Changing a minibinder for the flagellar assembly protein FliH

The target is flagellar assembly protein FliH/Type III secretion system HrpE from Thermoanaerobacterium.

Target sequence: MYRILKNEDCVNSAPVTIEKPRLEKVNELTNNKLDMDDSFKYLEFKKRLEKISIIQNEIIKTAKDEAENLIKKAKEIAEEIKENAKRDGYKEGYERGYVDGLNKGLEDGKGETYGLLAEAREIKEMIADEKRNLHKEIESDIVSTVIYCVKKIIDLNIEENKDLVINLVKKGLENYEASNVVTVRVSDEDYEFLTKNKDKLLKSLNFIDDVNIVRDISLDKYDCIVQTPSGMIDCGLKTQIESIREALKGVLNEQ

Starting binder sequence: MKKLTKEEKEYIKRYLYLALALAIVALIAEYFFGGDDDDGDNSMEDLVKKMEDAVKTVEDIFNNL

Predicted complex (target, then binder):
Amino acid sequence: MYRILKNEDCVNSAPVTIEKPRLEKVNELTNNKLDMDDSFKYLEFKKRLEKISIIQNEIIKTAKDEAENLIKKAKEIAEEIKENAKRDGYKEGYERGYVDGLNKGLEDGKGETYGLLAEAREIKEMIADEKRNLHKEIESDIVSTVIYCVKKIIDLNIEENKDLVINLVKKGLENYEASNVVTVRVSDEDYEFLTKNKDKLLKSLNFIDDVNIVRDISLDKYDCIVQTPSGMIDCGLKTQIESIREALKGVLNEQ
Amino acid sequence: MKKLTKEEKEYIKRYLYLALALAIVALIAEYFFGGDDDDGDNSMEDLVKKMEDAVKTVEDIFNNL
Repeated sequence: MYRILKNEDCVNSAPVTIEKPRLEKVNELTNNKLDMDDSFKYLEFKKRLEKISIIQNEIIKTAKDEAENLIKKAKEIAEEIKENAKRDGYKEGYERGYVDGLNKGLEDGKGETYGLLAEAREIKEMIADEKRNLHKEIESDIVSTVIYCVKKIIDLNIEENKDLVINLVKKGLENYEASNVVTVRVSDEDYEFLTKNKDKLLKSLNFIDDVNIVRDISLDKYDCIVQTPSGMIDCGLKTQIESIREALKGVLNEQ
Repeated sequence: MKKLTKEEKEYIKRYLYLALALAIVALIAEYFFGGDDDDGDNSMEDLVKKMEDAVKTVEDIFNNL
């Protein structure tokens, strides 16, 4: 049964094509019709995301069908083995079960039955413990792998993802509903982009009257701190990735 | 009744978790790079719900094995 585990089928048939999609989002910043290169990249990125969703559904459906087929075959074999064991056990019991064997067999069988039930209970508990341990191990691997892939996708597209800083501010303020002026503190590189695209930033924010963009040389690219009258909000990429990491851990731990 | 072998269960589990990981990567990528094209907000709550739905789908498949 090793055919399914040919590594190339598992990895290559469901490639992470997200690493290949490049940044049609640049087209949304300026004008979708004015930049054919960026429009093409955006369309390719959307197509790859849709392909990944389709591949996801196909993989899940295939795994379900294979599992159902395996269960059906296992049930058929188990029933055949059960019927054969019944036949053999009945003959043996009857051949041994004359007067003395029946009485002694009944008393010994009670003892063995109690011992078998205790052993089966212990095995059941060991399997439950192993299942819980395996679930925790897989959970940690999934979280680490997903976060690593996301960081790589962002790193590979950093020059083409100038709009990302706008999205970081928008998402960091998603629960902020005051009509005020906020101060967005960013790196040198992001300062130049945000200042040129201040109107786009304002349009993406709800309930914000105006934005003061401030350069902070102590910040790295995609670090972002928003000062509001009620306090400071860290909207930086690292902070938001960590929030997603914790949310993913919570989702995987849900019973 | 005959149980799936340990190896058969591991193959199905690995395949399903690979699919889950790829789906979640796509959801997170869409969260950061998705446009505001639709009426739906691309909020953290929406992302979490989509991840929950993906996990529930995989768990339902395992529970029906």

All structures and changes in binding described here are computed, and none is confirmed by measurement.

What happens with A21P/F32I, both in the binder's first helix? Predicted affinity falls. F32 nestles among target L164, L168, L237, Q240, I241 and I244 and forms a backbone hydrogen bond with N167, whereas I32 rests only against I154 and I244. Position 21 stays at the edge of contact, but proline may distort the helix, so either change could be responsible.

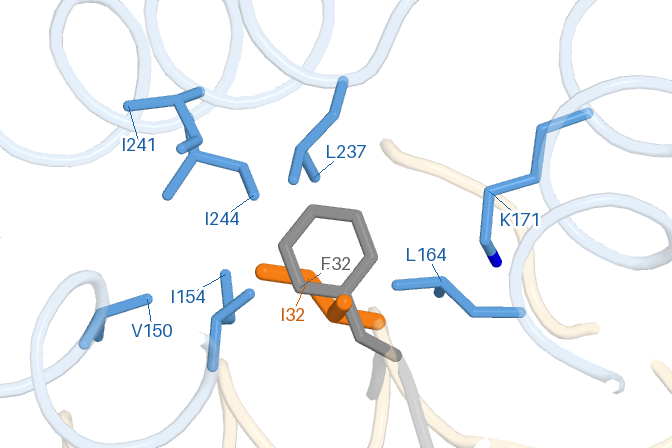
F32I near target I154, L164, L237 and I244, with the old side chain gray, the new one orange and target residues blue. Each close-up shows one of several predicted models, with close polar atoms joined by dashes; the text goes by what most predictions agree on, which may be fewer bonds.

How does the candidate L4M/L18K/I24V/L47V compare with the parent sequence, the best design so far? It is computed to be unfavorable. Binder V24 keeps its hold on target V146 and L248, but the shorter V47 no longer reaches I244, and K18 loses a faint contact with C10. Position 4 stays clear of the target. Thinner hydrophobic packing is a plausible cause.

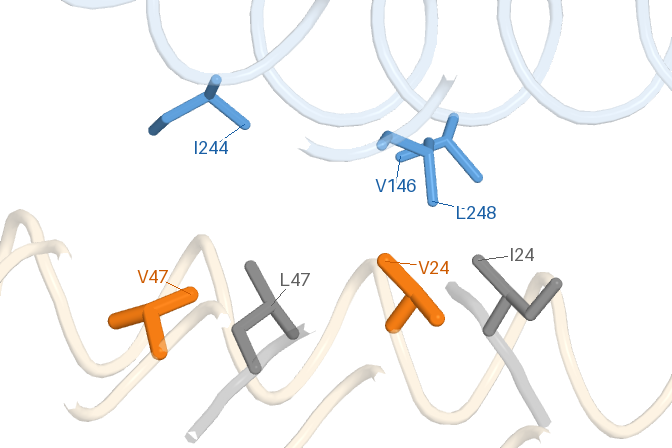
I24V and L47V with target V146, I244 and L248.

What about M1S/Y11E, near the binder's N-terminus? Predicted affinity is essentially unchanged. Neither position touches the target consistently before or after, which fits the result, although the binder is modelled in a different placement.

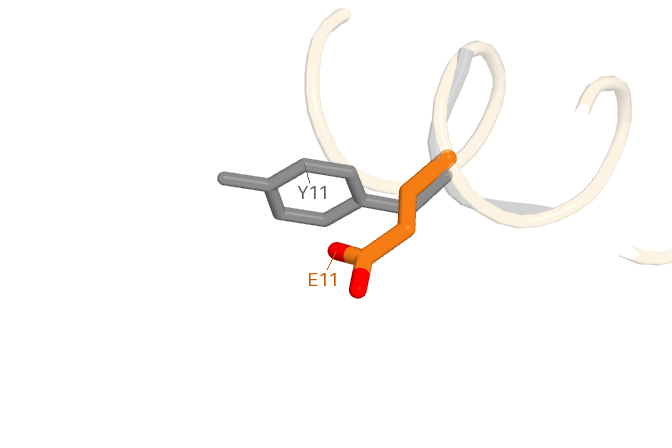
Y11E, with the old binder overlaid on the new pose and no target residue close enough to draw.

Where does L20R/A23E/A26V/E52I lead? Predicted affinity falls sharply. Binder L20 brushes target I142 and L252, while R20 lies near the like-charged K64. E23 presses against Q56 and I60, bringing an acid beside a hydrophobic side chain, and V26 loosens the contact with I52. These poorly matched charges may outweigh any relief from removing binder E52 from beside target E254.

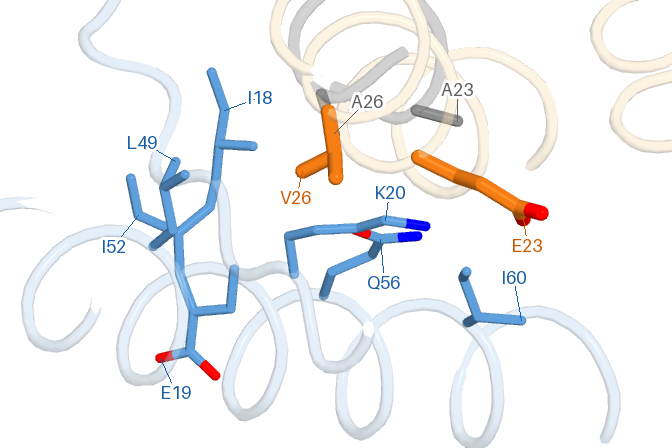
A26V and A23E near target L49, I52, Q56 and I60.

And if the changes are L18K/F32M? The pair is computed to be unfavorable. Of the target residues that surround the binder's F32 ring, the flexible methionine keeps only I244, and K18 again lets go of C10. Binder F33 gains target I153, while L47 slips off I244. L18K has now featured in two setbacks, so M32 cannot be singled out.

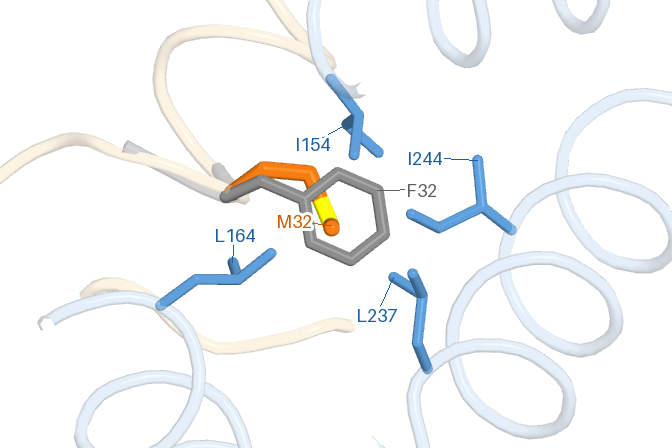
F32M near target I154, L164, L237 and I244, with the old binder overlaid on the new pose.

How does K3F/L22F/F32L/E59N fare? It is computed to be roughly neutral. Binder L32 keeps the backbone bond to target N167 and the contact with I244, but gives up the ring's other packing. Positions 3 and 22 stay off the target, and 59 only grazes it. Binder Y17 and L47 also lose packing, so the contacts do not explain this tolerance, but phenylalanine at 32 appears not to be indispensable.

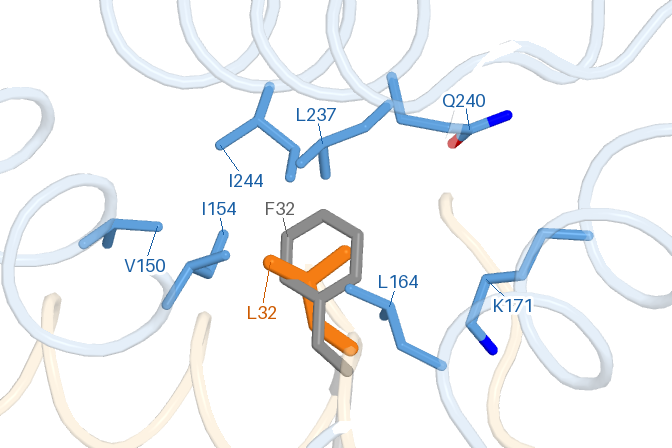
F32L near target L164, L237, Q240 and I244.

What does A19V/L22A do in the middle of the first helix? Predicted affinity holds about level. Binder A19 lies against target I59, a contact that valine loses as the binder shifts, and position 22 has no stable partner either way. The alanine's small contact seems expendable here.

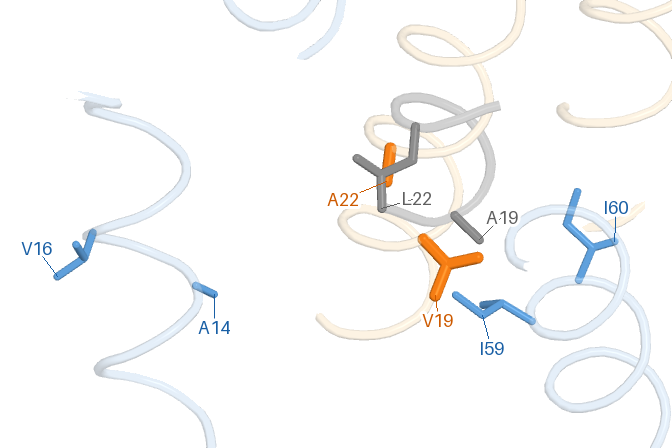
A19V and L22A with target A14, V16, I59 and I60.

What follows from K2E/Y15K/Y31D/F32A? The candidate is computed to be strongly unfavorable, and no reliable complex emerges. In the parent sequence, Y15 covers target I59, Y31 leans on K171 and I244, and F32 fills the neighboring hydrophobic pocket, while K2 is free. Trading these rings for charges and a methyl group probably removes too much buried surface.

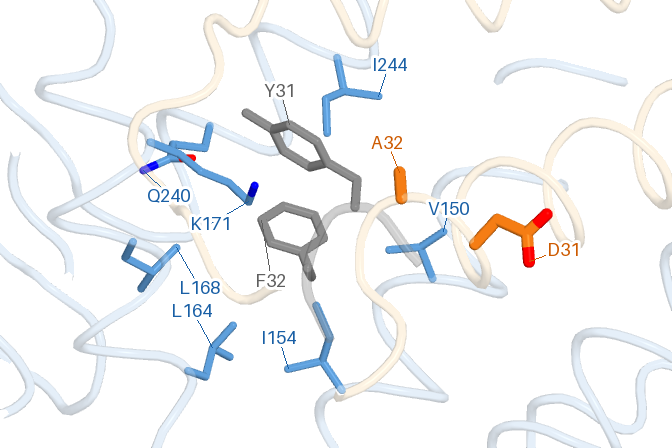
F32A and Y31D near target L164, K171 and I244, with the candidate overlaid on the parent's pose.

How about K3Q/Y31K/F33N/D36R? Predicted affinity drops steeply, and the binder's placement becomes uncertain. The parent's F33 sits among target F45, I154, N161 and L164, a mostly nonpolar site ill suited to asparagine. Binder Y31 adjoins target K171 and D36 forms a salt bridge with K170, so positive charges there could be repelled. K3 has no contact to lose.

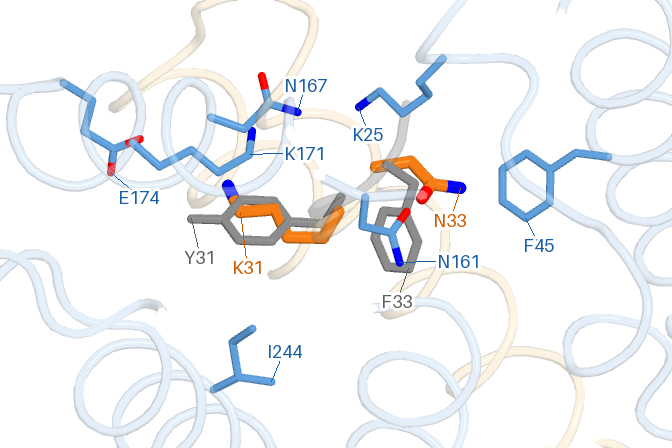
F33N and Y31K near target F45, N161 and K171, with the candidate overlaid on the parent's pose.

What is the effect of L22Y/V25T? Predicted affinity hardly moves. Binder V25 sits snugly on target V146 and C149, and the similarly shaped but more polar threonine only skims them and nearby V150 and I153 in a new binding arrangement. Position 22 again finds no lasting partner.

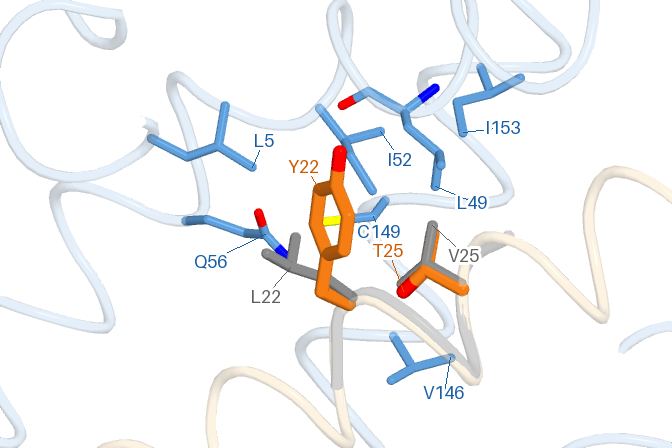
L22Y and V25T near target V146, C149 and I153, with the old binder overlaid on the new pose.

What comes of Y17P/F33S/N42L/L65R? Predicted affinity falls. Binder S33 forms a backbone hydrogen bond with target N167 but abandons the ring's packing. P17 retains only a trace of the tyrosine's contact with I138 and I142 and may bend the helix, while R65 leaves I71. L42 preserves the backbone bond to K171. Lost hydrophobic contact at several sites may add up.

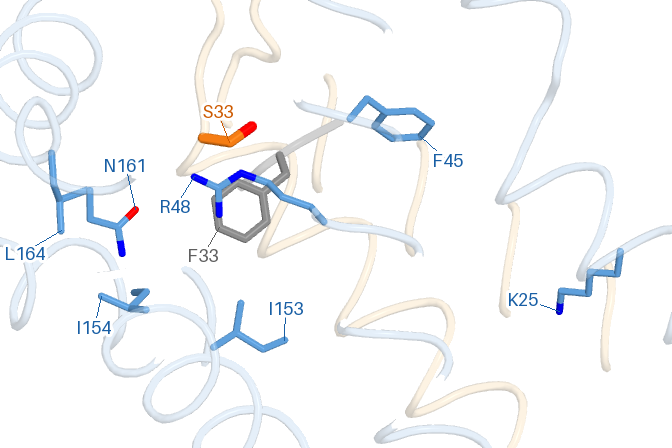
F33S near target F45, I154, N161 and L164.

How does the target respond to the adjacent changes Y31F/F32E? They are computed to be highly unfavorable, leaving no trustworthy model of the complex. Binder position 31 loses just a hydroxyl, whereas 32 would carry a negative charge into the pocket lined by target L164, L168, L237 and I241. The cost of burying that charge is the likelier cause, though neither change is tried alone.

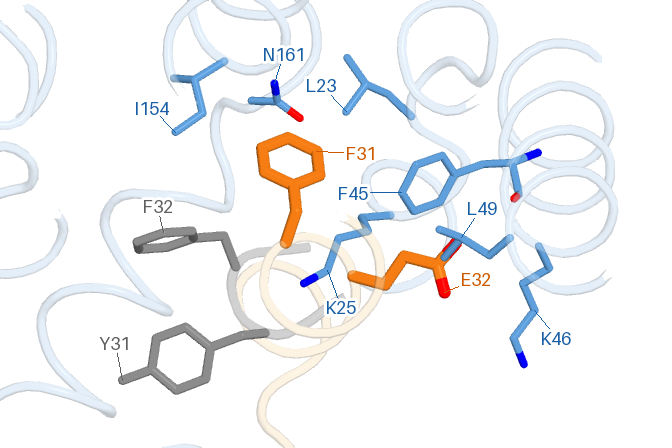
F32E and Y31F with target F45, L49 and I154, with the candidate overlaid on the parent's pose.

What does A21I/V25T bring? Predicted affinity rises, and this candidate becomes the parent sequence. Binder A21 scarcely reaches target V146, but isoleucine spans I142, T145 and V146. T25 keeps C149, and F32 gains V150. Since V25T is about neutral alongside L22Y, the fuller packing at 21 is the more probable source of the gain.

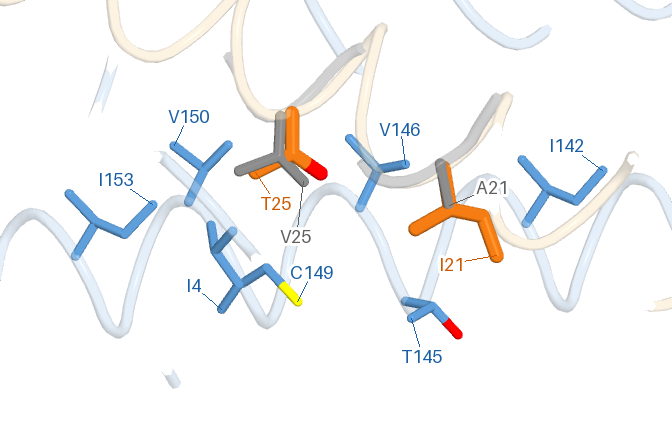
V25T and A21I near target I142, T145, V146 and C149, with the old binder overlaid on the new pose.

What happens with Y17I/E52R, one change in each helix? The pair is computed to be favorable and is carried forward. Binder E52 sits near the like-charged target E254, and arginine turns that encounter into a salt bridge. I17 keeps I142 while releasing I138. The charge reversal is an appealing explanation, but the binder also repositions and the isoleucine may contribute.

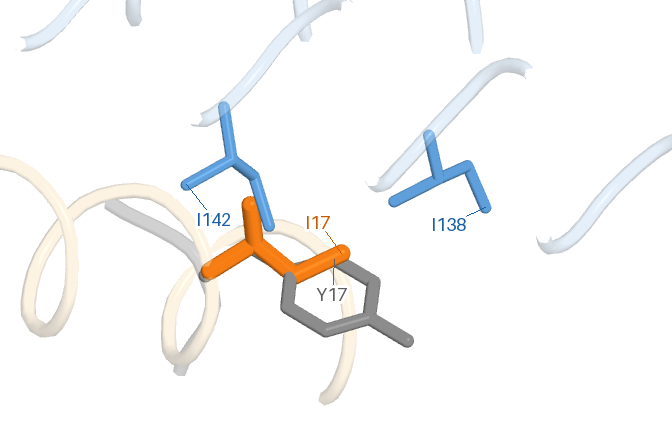
Y17I with target I138 and I142, with the old binder overlaid on the new pose.

How does E7L/F33A/V55F/E59Y compare with this parent sequence? Predicted affinity falls. Binder A33 gains a backbone bond to target N167 but vacates the site formed by I154, N161 and L164. F55 keeps L252 and Q255 yet loses V251, and I21 slips off I142. Y59 still touches Q255, and position 7 stays free. The missing ring at 33 is a likely contributor, as in the serine and asparagine candidates.

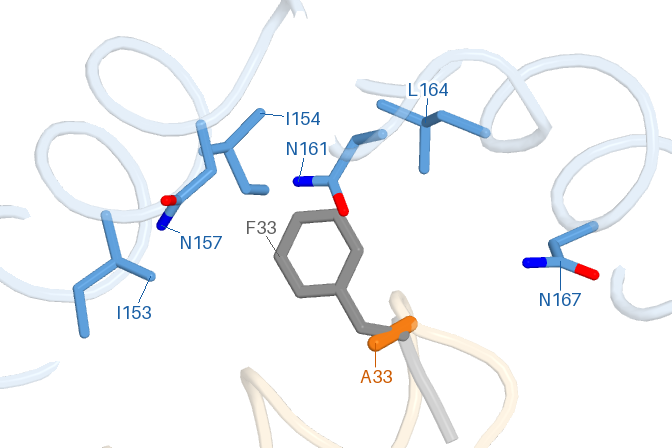
F33A near target I154, N161, L164 and N167.

What results from A26K/A29L/N42M/E59R? The combination is computed to be favorable and becomes the parent sequence. With the binder in a different orientation, L29 adds target L49 to the alanine's contact with I153, and K26 reaches S53 where A26 had no steady partner. R59 replaces packing against Q255 with hydrogen bonds to the backbone of L252 and E254. M42 keeps the backbone bond to K171. Longer side chains seem to engage more surface, though their shares cannot be separated.

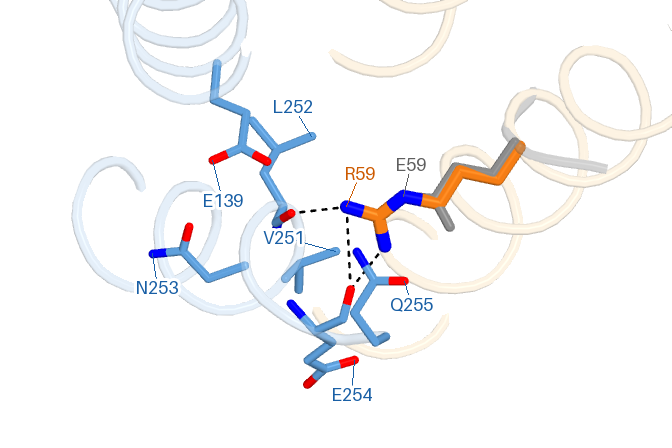
E59R near target L252, E254 and Q255, with the old binder overlaid on the new pose.

And L20F/R59K? Predicted affinity stays about the same, so the parent sequence is kept. Binder F20 settles against target I142 and L252, which leucine only brushes, and K59 makes the same backbone bonds as arginine. Elsewhere, binder L4, Y15 and K26 lose target L70, I59 and S53 respectively, perhaps offsetting the new packing.

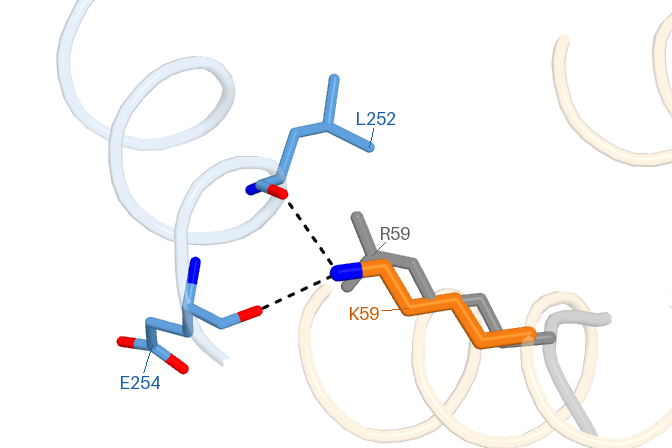
R59K with target L252 and E254, with the old binder overlaid on the new pose.

The best design carries Y17I/A21I/V25T/A26K/A29L/N42M/E52R/E59R. Its predicted affinity is far above that of the starting binder, and its interface is modelled with confidence.

Final binder sequence: MKKLTKEEKEYIKRYLILALILAITKLILEYFFGGDDDDGDMSMEDLVKKMRDAVKTVRDIFNNL

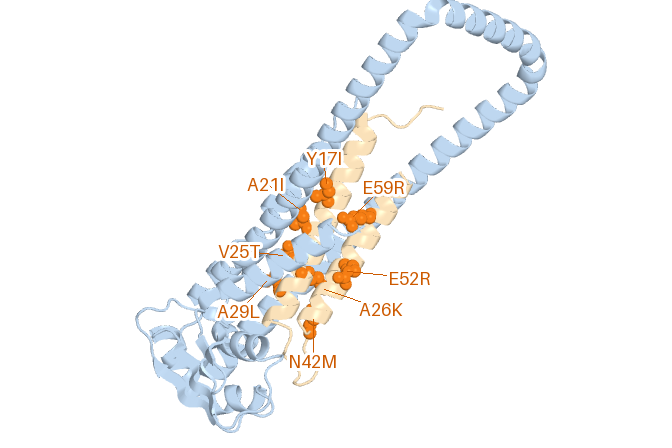
The final complex, with the target pale blue, the binder pale orange and side chains that differ from the start as orange spheres.

The predictions favor a broad hydrophobic face, anchored at the end of the binder's first helix. Binder F32 fills the target pocket around L164, L168, L237 and I241, F33 lies against F45, I154 and L164, and Y31 rests on K171 and I244. Large nonpolar or aromatic side chains suit these positions, with leucine tolerated at 32 in one combination. Farther along that helix, the favored designs have isoleucine at 21 against target T145 and V146, and leucine at 29 against L49 and I153. Binder I24, I28, M44, L47, M51 and V55 extend the packing across target V146, V150 and the stretch from I244 to L252.

At the edges, the predictions favor complementary charge: arginine at binder 52 for target E254, arginine or lysine at 59 for the nearby backbone, and loop aspartates at 36 and 41 for target K46 and K170. Binder position 22 accepts varied side chains. The features to avoid, all inferred from changes made in combination, are small or charged residues at 31 to 33, proline within the first helix, shortened hydrophobic side chains such as valine at 47, and charges placed against hydrophobic surface or beside a like charge.